# Shaping a minibinder against a SnoaL-like protein

The target is a SnoaL-like domain-containing protein from Exidia glandulosa HHB12029.

Target sequence: MATAIQAALQVFIDAYARGDITPLCTLFAPEFEIELLPKSMNVVPRNKEEYLSWIRGVLSTFRDGQLEVVELIEAPDSRKGTVHTRSYDTALANGTPHMEYIWIITFDETLNKIVHVKEFFDSGLHVRLREQGLVVQD

Starting binder: MRLEAKVEFDKEERILRAAFALVEDDKVIDLVYVEVKLEGYSDDDVDEIIDFINSYKDGEMNEDEFFAFLRKFKKFLKEKFNLDFEIVSNQ

The site includes a target helix bearing W54, V58 and T61, followed by F62; a stretch from D89 to Y101; and a largely hydrophobic patch around L125, L129 and L134. The binder meets it with four strands, their loops and its second helix.

All structures and outcomes here are computed rather than measured, so every binding effect is a prediction. Each variant is built on and compared with the reference, the best design so far. Swapped residues belong to the binder, and the residues they touch belong to the target.

## 1. V28I and V88L

V28, on strand 3, rests against target H98, and V88, on strand 4, against W54. The variant's predicted affinity is similar to the reference's, and neither swap is kept.

I28 adds contact with A93, while L88 trades packing against W54 for a backbone hydrogen bond. The extra bulk seems to bring little here.

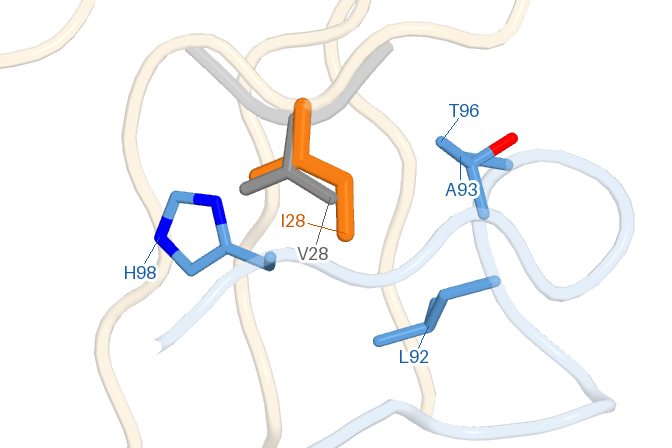
V28I beside target A93 and H98, with the old side chain gray, the new one orange and target residues blue. Throughout, dashed lines are the polar contacts of just the one model drawn; the description keeps to bonds found in a majority of the models.

## 2. K6E, V28G and Q91I

K6, on strand 1, forms salt bridges with target D64 and D89. V28 touches H98, and the terminal Q91 meets W54 and Y101. Modeled binding holds steady, and the reference stays.

E6 loses the bridges, G28 makes a backbone hydrogen bond with G95, and I91 lies against F121 and H126. New hydrogen bonds from binder Y33 and E35 may help offset the losses.

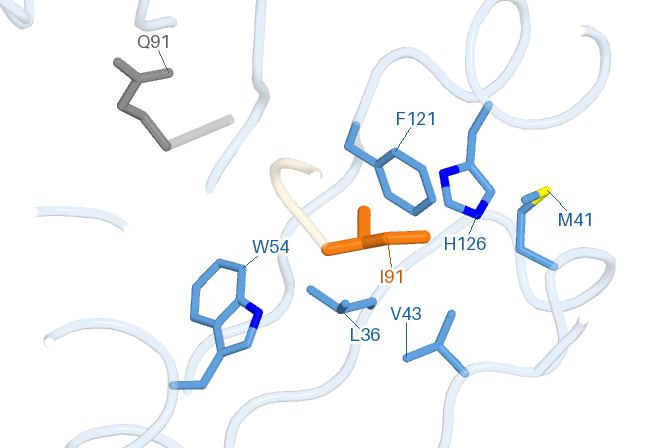
Q91I near target W54, F121 and H126, with the old binder laid onto the new pose.

## 3. V88L

V88, which leans on target W54, now changes alone. The predicted hold is neither tighter nor looser, so valine remains.

L88 only grazes W54 and V58, suggesting that its extra carbon is poorly buried in this setting.

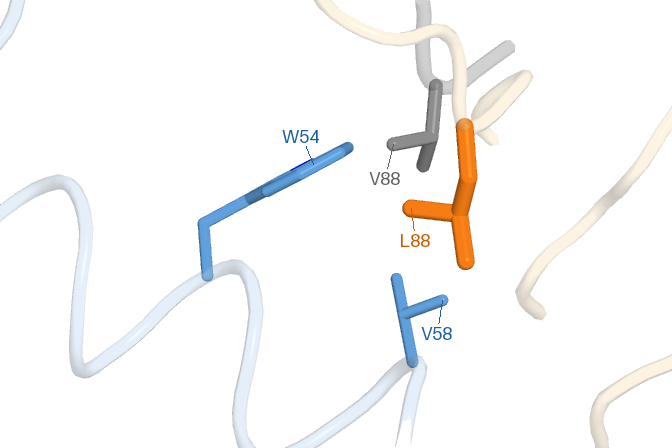
V88L beside target W54 and V58.

## 4. I87V, N90P and Q91H

I87, on strand 4, touches target L129, L134 and V135. In the tail, N90 and Q91 both hydrogen-bond to Y101. The swaps appear to boost modeled binding, and this variant becomes the reference.

H91 settles among Y16, W54, Y101 and W103 and hydrogen-bonds to E119. The P90 backbone bonds to Y16, while V87 retains only V135. Histidine plausibly suits an aromatic pocket containing an acid, and proline may steady the tail, but no swap can be credited alone.

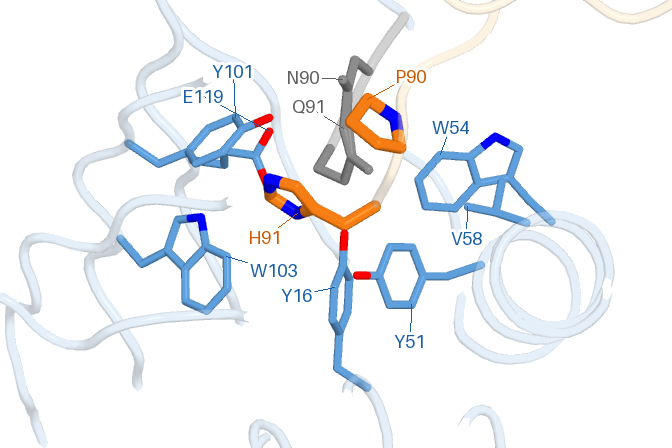
Q91H and N90P among target Y16, W54, Y101, W103 and E119.

## 5. Y33L

Y33, on strand 3, lies against target F62. The model says the swap strengthens the interface, and it is carried forward.

L33 reaches V58 and T61 as well as F62, and binder L31 also gains contact with F62. A compact, branched side chain probably fits this mostly nonpolar surface better than tyrosine does.

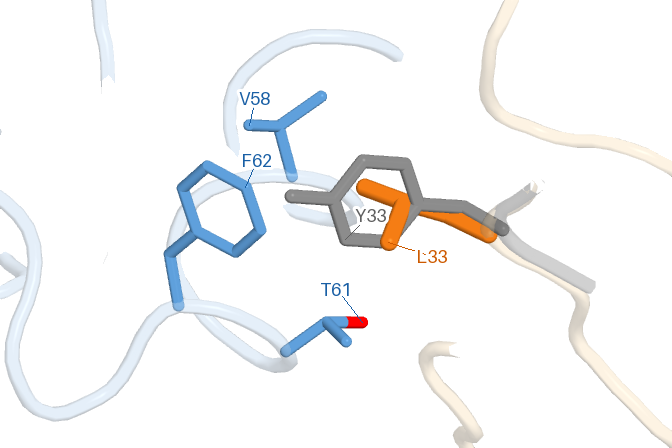
Y33L beside target V58, T61 and F62.

## 6. R17M, L31F and L70I

R17, on strand 2, touches target S60. L31, on strand 3, sits among F62, H98 and M99, and L70, on helix 2, meets L134. The predicted effect on binding is strongly negative, and the swaps are dropped.

The binder cannot be placed reliably, so contacts offer no explanation. Crowding by the larger F31 is one possibility.

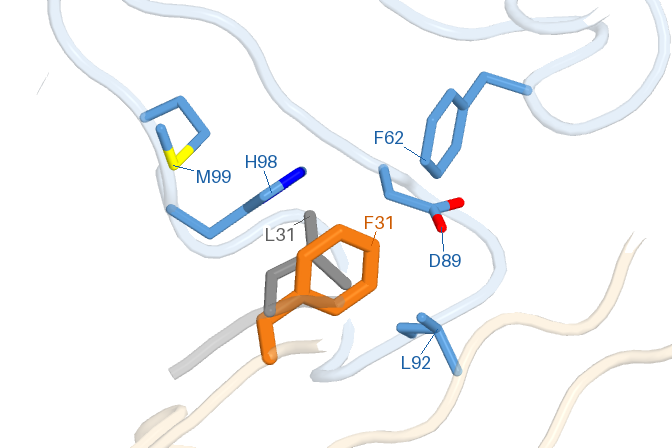
L31F with target F62, H98 and M99.

## 7. D30F and V88L

D30, on strand 3, lies against target L125, and V88 makes a backbone hydrogen bond with W54. Predicted affinity is higher, and both swaps enter the reference.

F30 offers L125 a hydrophobic ring in place of a charge. L88 keeps the backbone bond and nestles against W54, G57 and V58. V88L is neutral in variant 3 but has different neighbors here, so either swap, or both, may contribute.

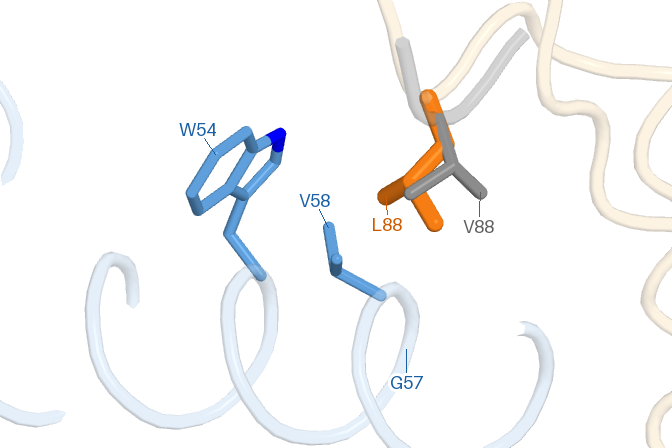
V88L beside target W54, G57 and V58.

## 8. E13I, V32A and E63A

Loop residue E13 pairs with target R56. V32, on strand 3, touches L129, and E63, on helix 2, brushes R128. Modeled binding drops sharply, and the reference stands.

None of the new residues keeps a steady contact. Alanine may leave a gap beside L129, and removing two acids may reduce attraction to the target's arginines.

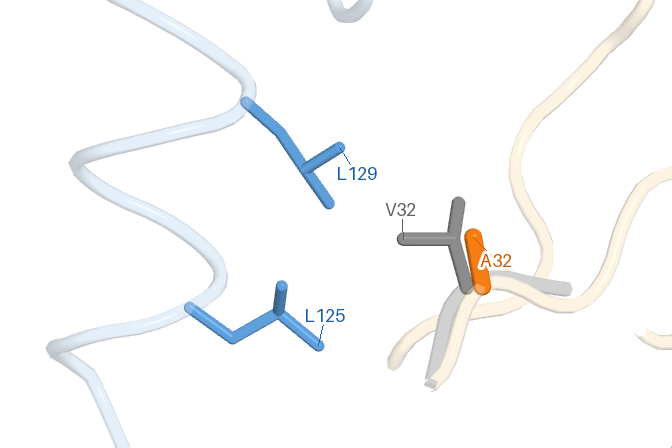
V32A near target L125 and L129.

## 9. A18L and H91Y

A18, on strand 2, skims target T61. H91 now touches L36, R46, W54 and F121, and hydrogen-bonds to R46 and E119. The computed hold is much looser, so neither swap is kept.

Y91 still bonds to E119 but loses R46, while L18 remains marginal to the interface. Tyrosine may fit the pocket poorly, or leucine may strain the binder's own fold.

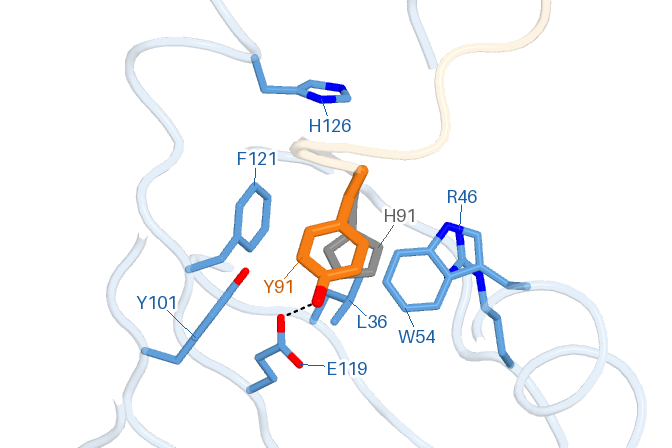
H91Y among target L36, R46, W54, E119 and F121.

## 10. E13H and K27A

E13 forms a salt bridge with target R56, and K27, on strand 3, scarcely reaches T96. The pair appears neutral in the model and is not adopted.

H13 has no stable partner, and A27 stays peripheral. The bridge seems dispensable, which points toward V32A or E63A in variant 8, although isoleucine at 13 could carry its own cost.

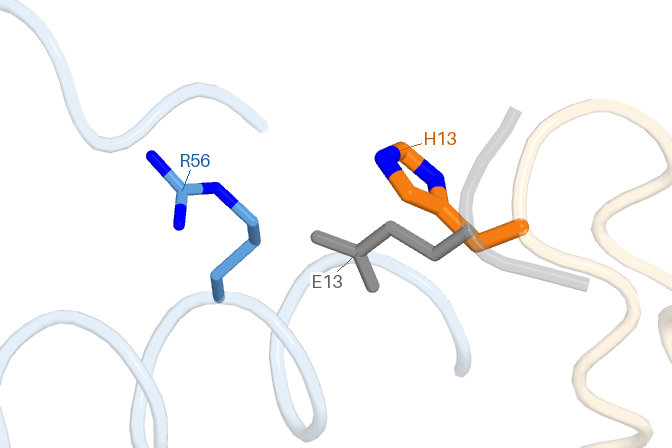
E13H near target R56.

## 11. V32R, S89L and H91Y

V32 touches target L129. S89, on strand 4, grazes M99 and Y101, and H91 bonds to R46 and E119. The model says these swaps greatly weaken the interface, and they are discarded.

No dependable bound arrangement emerges. A charge beside L129 could be costly, and H91Y recurs from variant 9, but the causes cannot be separated.

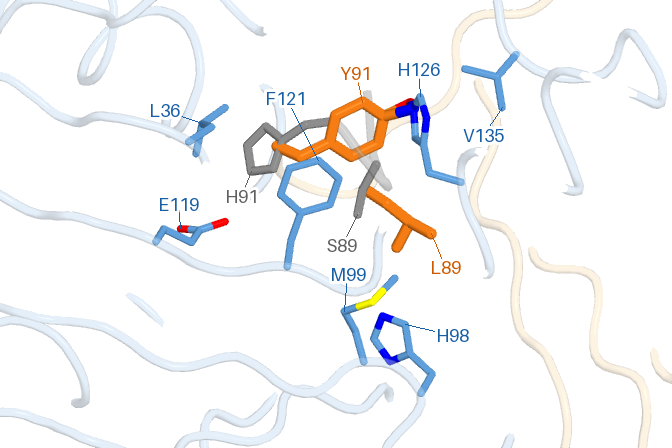
H91Y and S89L with target M99, E119, F121 and H126.

## 12. P90H

P90, in the tail, now rests against target L125, H126 and L129. The predicted effect on binding is negative, so proline stays.

H90 keeps those partners, adds F121 and hydrogen-bonds to H126. However, binder H91 loses its bonds to R46 and E119. Proline's constrained backbone may serve to position its neighbor.

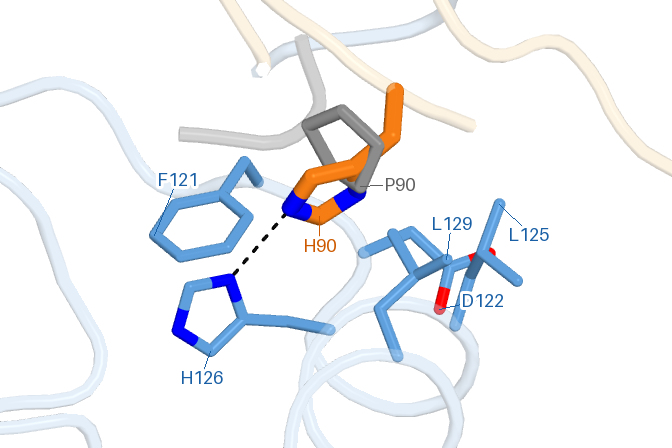
P90H beside target F121, L125, H126 and L129.

## 13. L70V and R71M

On helix 2, L70 touches target L134 and R71 hydrogen-bonds to Q132. Predicted affinity is far lower, and the reference is unchanged.

Both new residues touch L134, but the Q132 bond disappears. Binder F67 also loses L129, and L33 loses T61, suggesting a disturbance that spreads beyond the swapped pair.

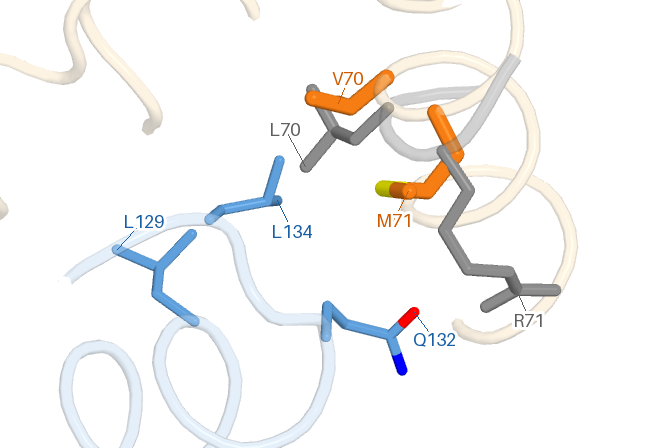
R71M and L70V near target L129, Q132 and L134.

## 14. P90E

P90, lying against target L125, H126 and L129, gives way to an acid. Modeled binding drops, and the swap is set aside.

E90 keeps these contacts and bonds to H126, yet binder H91 loses L36, W54 and its bond to R46. Two different replacements thus unsettle the same neighbor, supporting a structural role for proline.

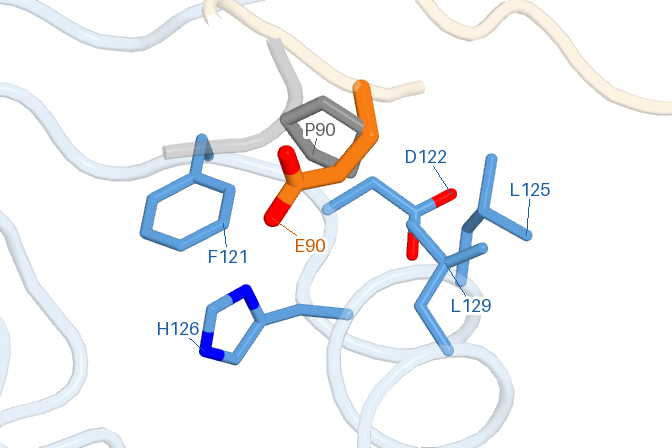
P90E beside target L125, H126 and L129.

## 15. R17N and D26G

R17 touches target G57 and S60, while loop residue D26 hydrogen-bonds to N94 and, through its backbone, T96. The predicted hold is about as tight as before, and the reference stays.

N17 meets S60 and T61, and G26 keeps only the backbone bond. The original side chains probably contribute little net stability.

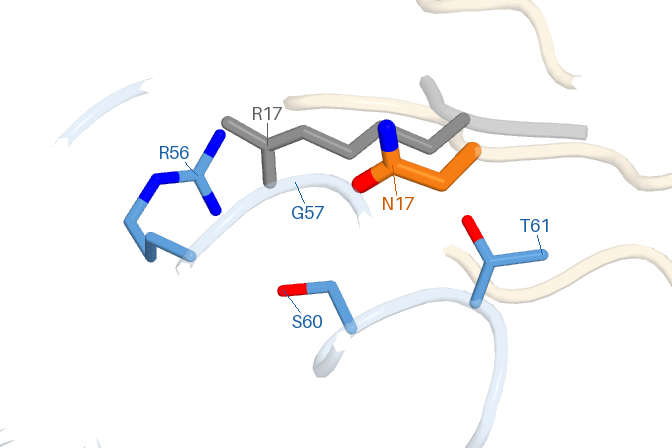
R17N near target G57, S60 and T61.

## 16. F67L

F67, on helix 2, spans target L125, R128, L129 and Q132. In the model, the swap appears to compromise binding severely, and it is not kept.

L67 retains R128 and Q132 but loses both leucines. A new salt bridge from binder D64 to target R128 seemingly cannot replace the ring's hydrophobic coverage.

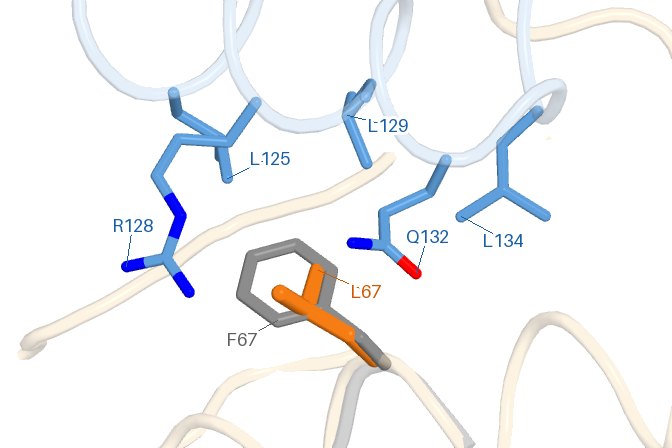
F67L beside target L125, R128, L129 and Q132.

## The resulting design

The best design is variant 7, which carries D30F, Y33L, I87V, V88L, N90P and Q91H. It is predicted to bind far better than the start, with a confidently modeled interface.

Final binder: MRLEAKVEFDKEERILRAAFALVEDDKVIFLVLVEVKLEGYSDDDVDEIIDFINSYKDGEMNEDEFFAFLRKFKKFLKEKFNLDFEVLSPH

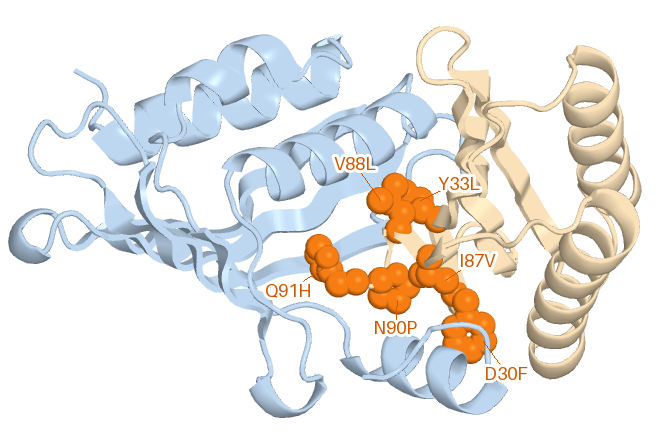
The final complex, with the target pale blue, the binder pale orange and side chains that differ from the start as orange spheres.

## What this target wants

The predictions favor fitted hydrophobic side chains against both target helices. The clearest cases are leucine at binder position 33, against V58, T61 and F62, and phenylalanine at 67, across L125 and L129. Proline at 90 is also preferred, apparently because it holds binder H91 near target R46 and E119.

Grouped swaps give less direct support for binder F30, L31, V32, L70, R71, L88 and H91. The polar contacts of binder E13, R17 and D26 look more negotiable.

The predictions argue against shrinking the side chains that cover target L125, L129 and L134, and suggest caution with a charge at binder position 32 or tyrosine at 91. They do not favor gaining a hydrogen bond or salt bridge at the expense of nearby packing.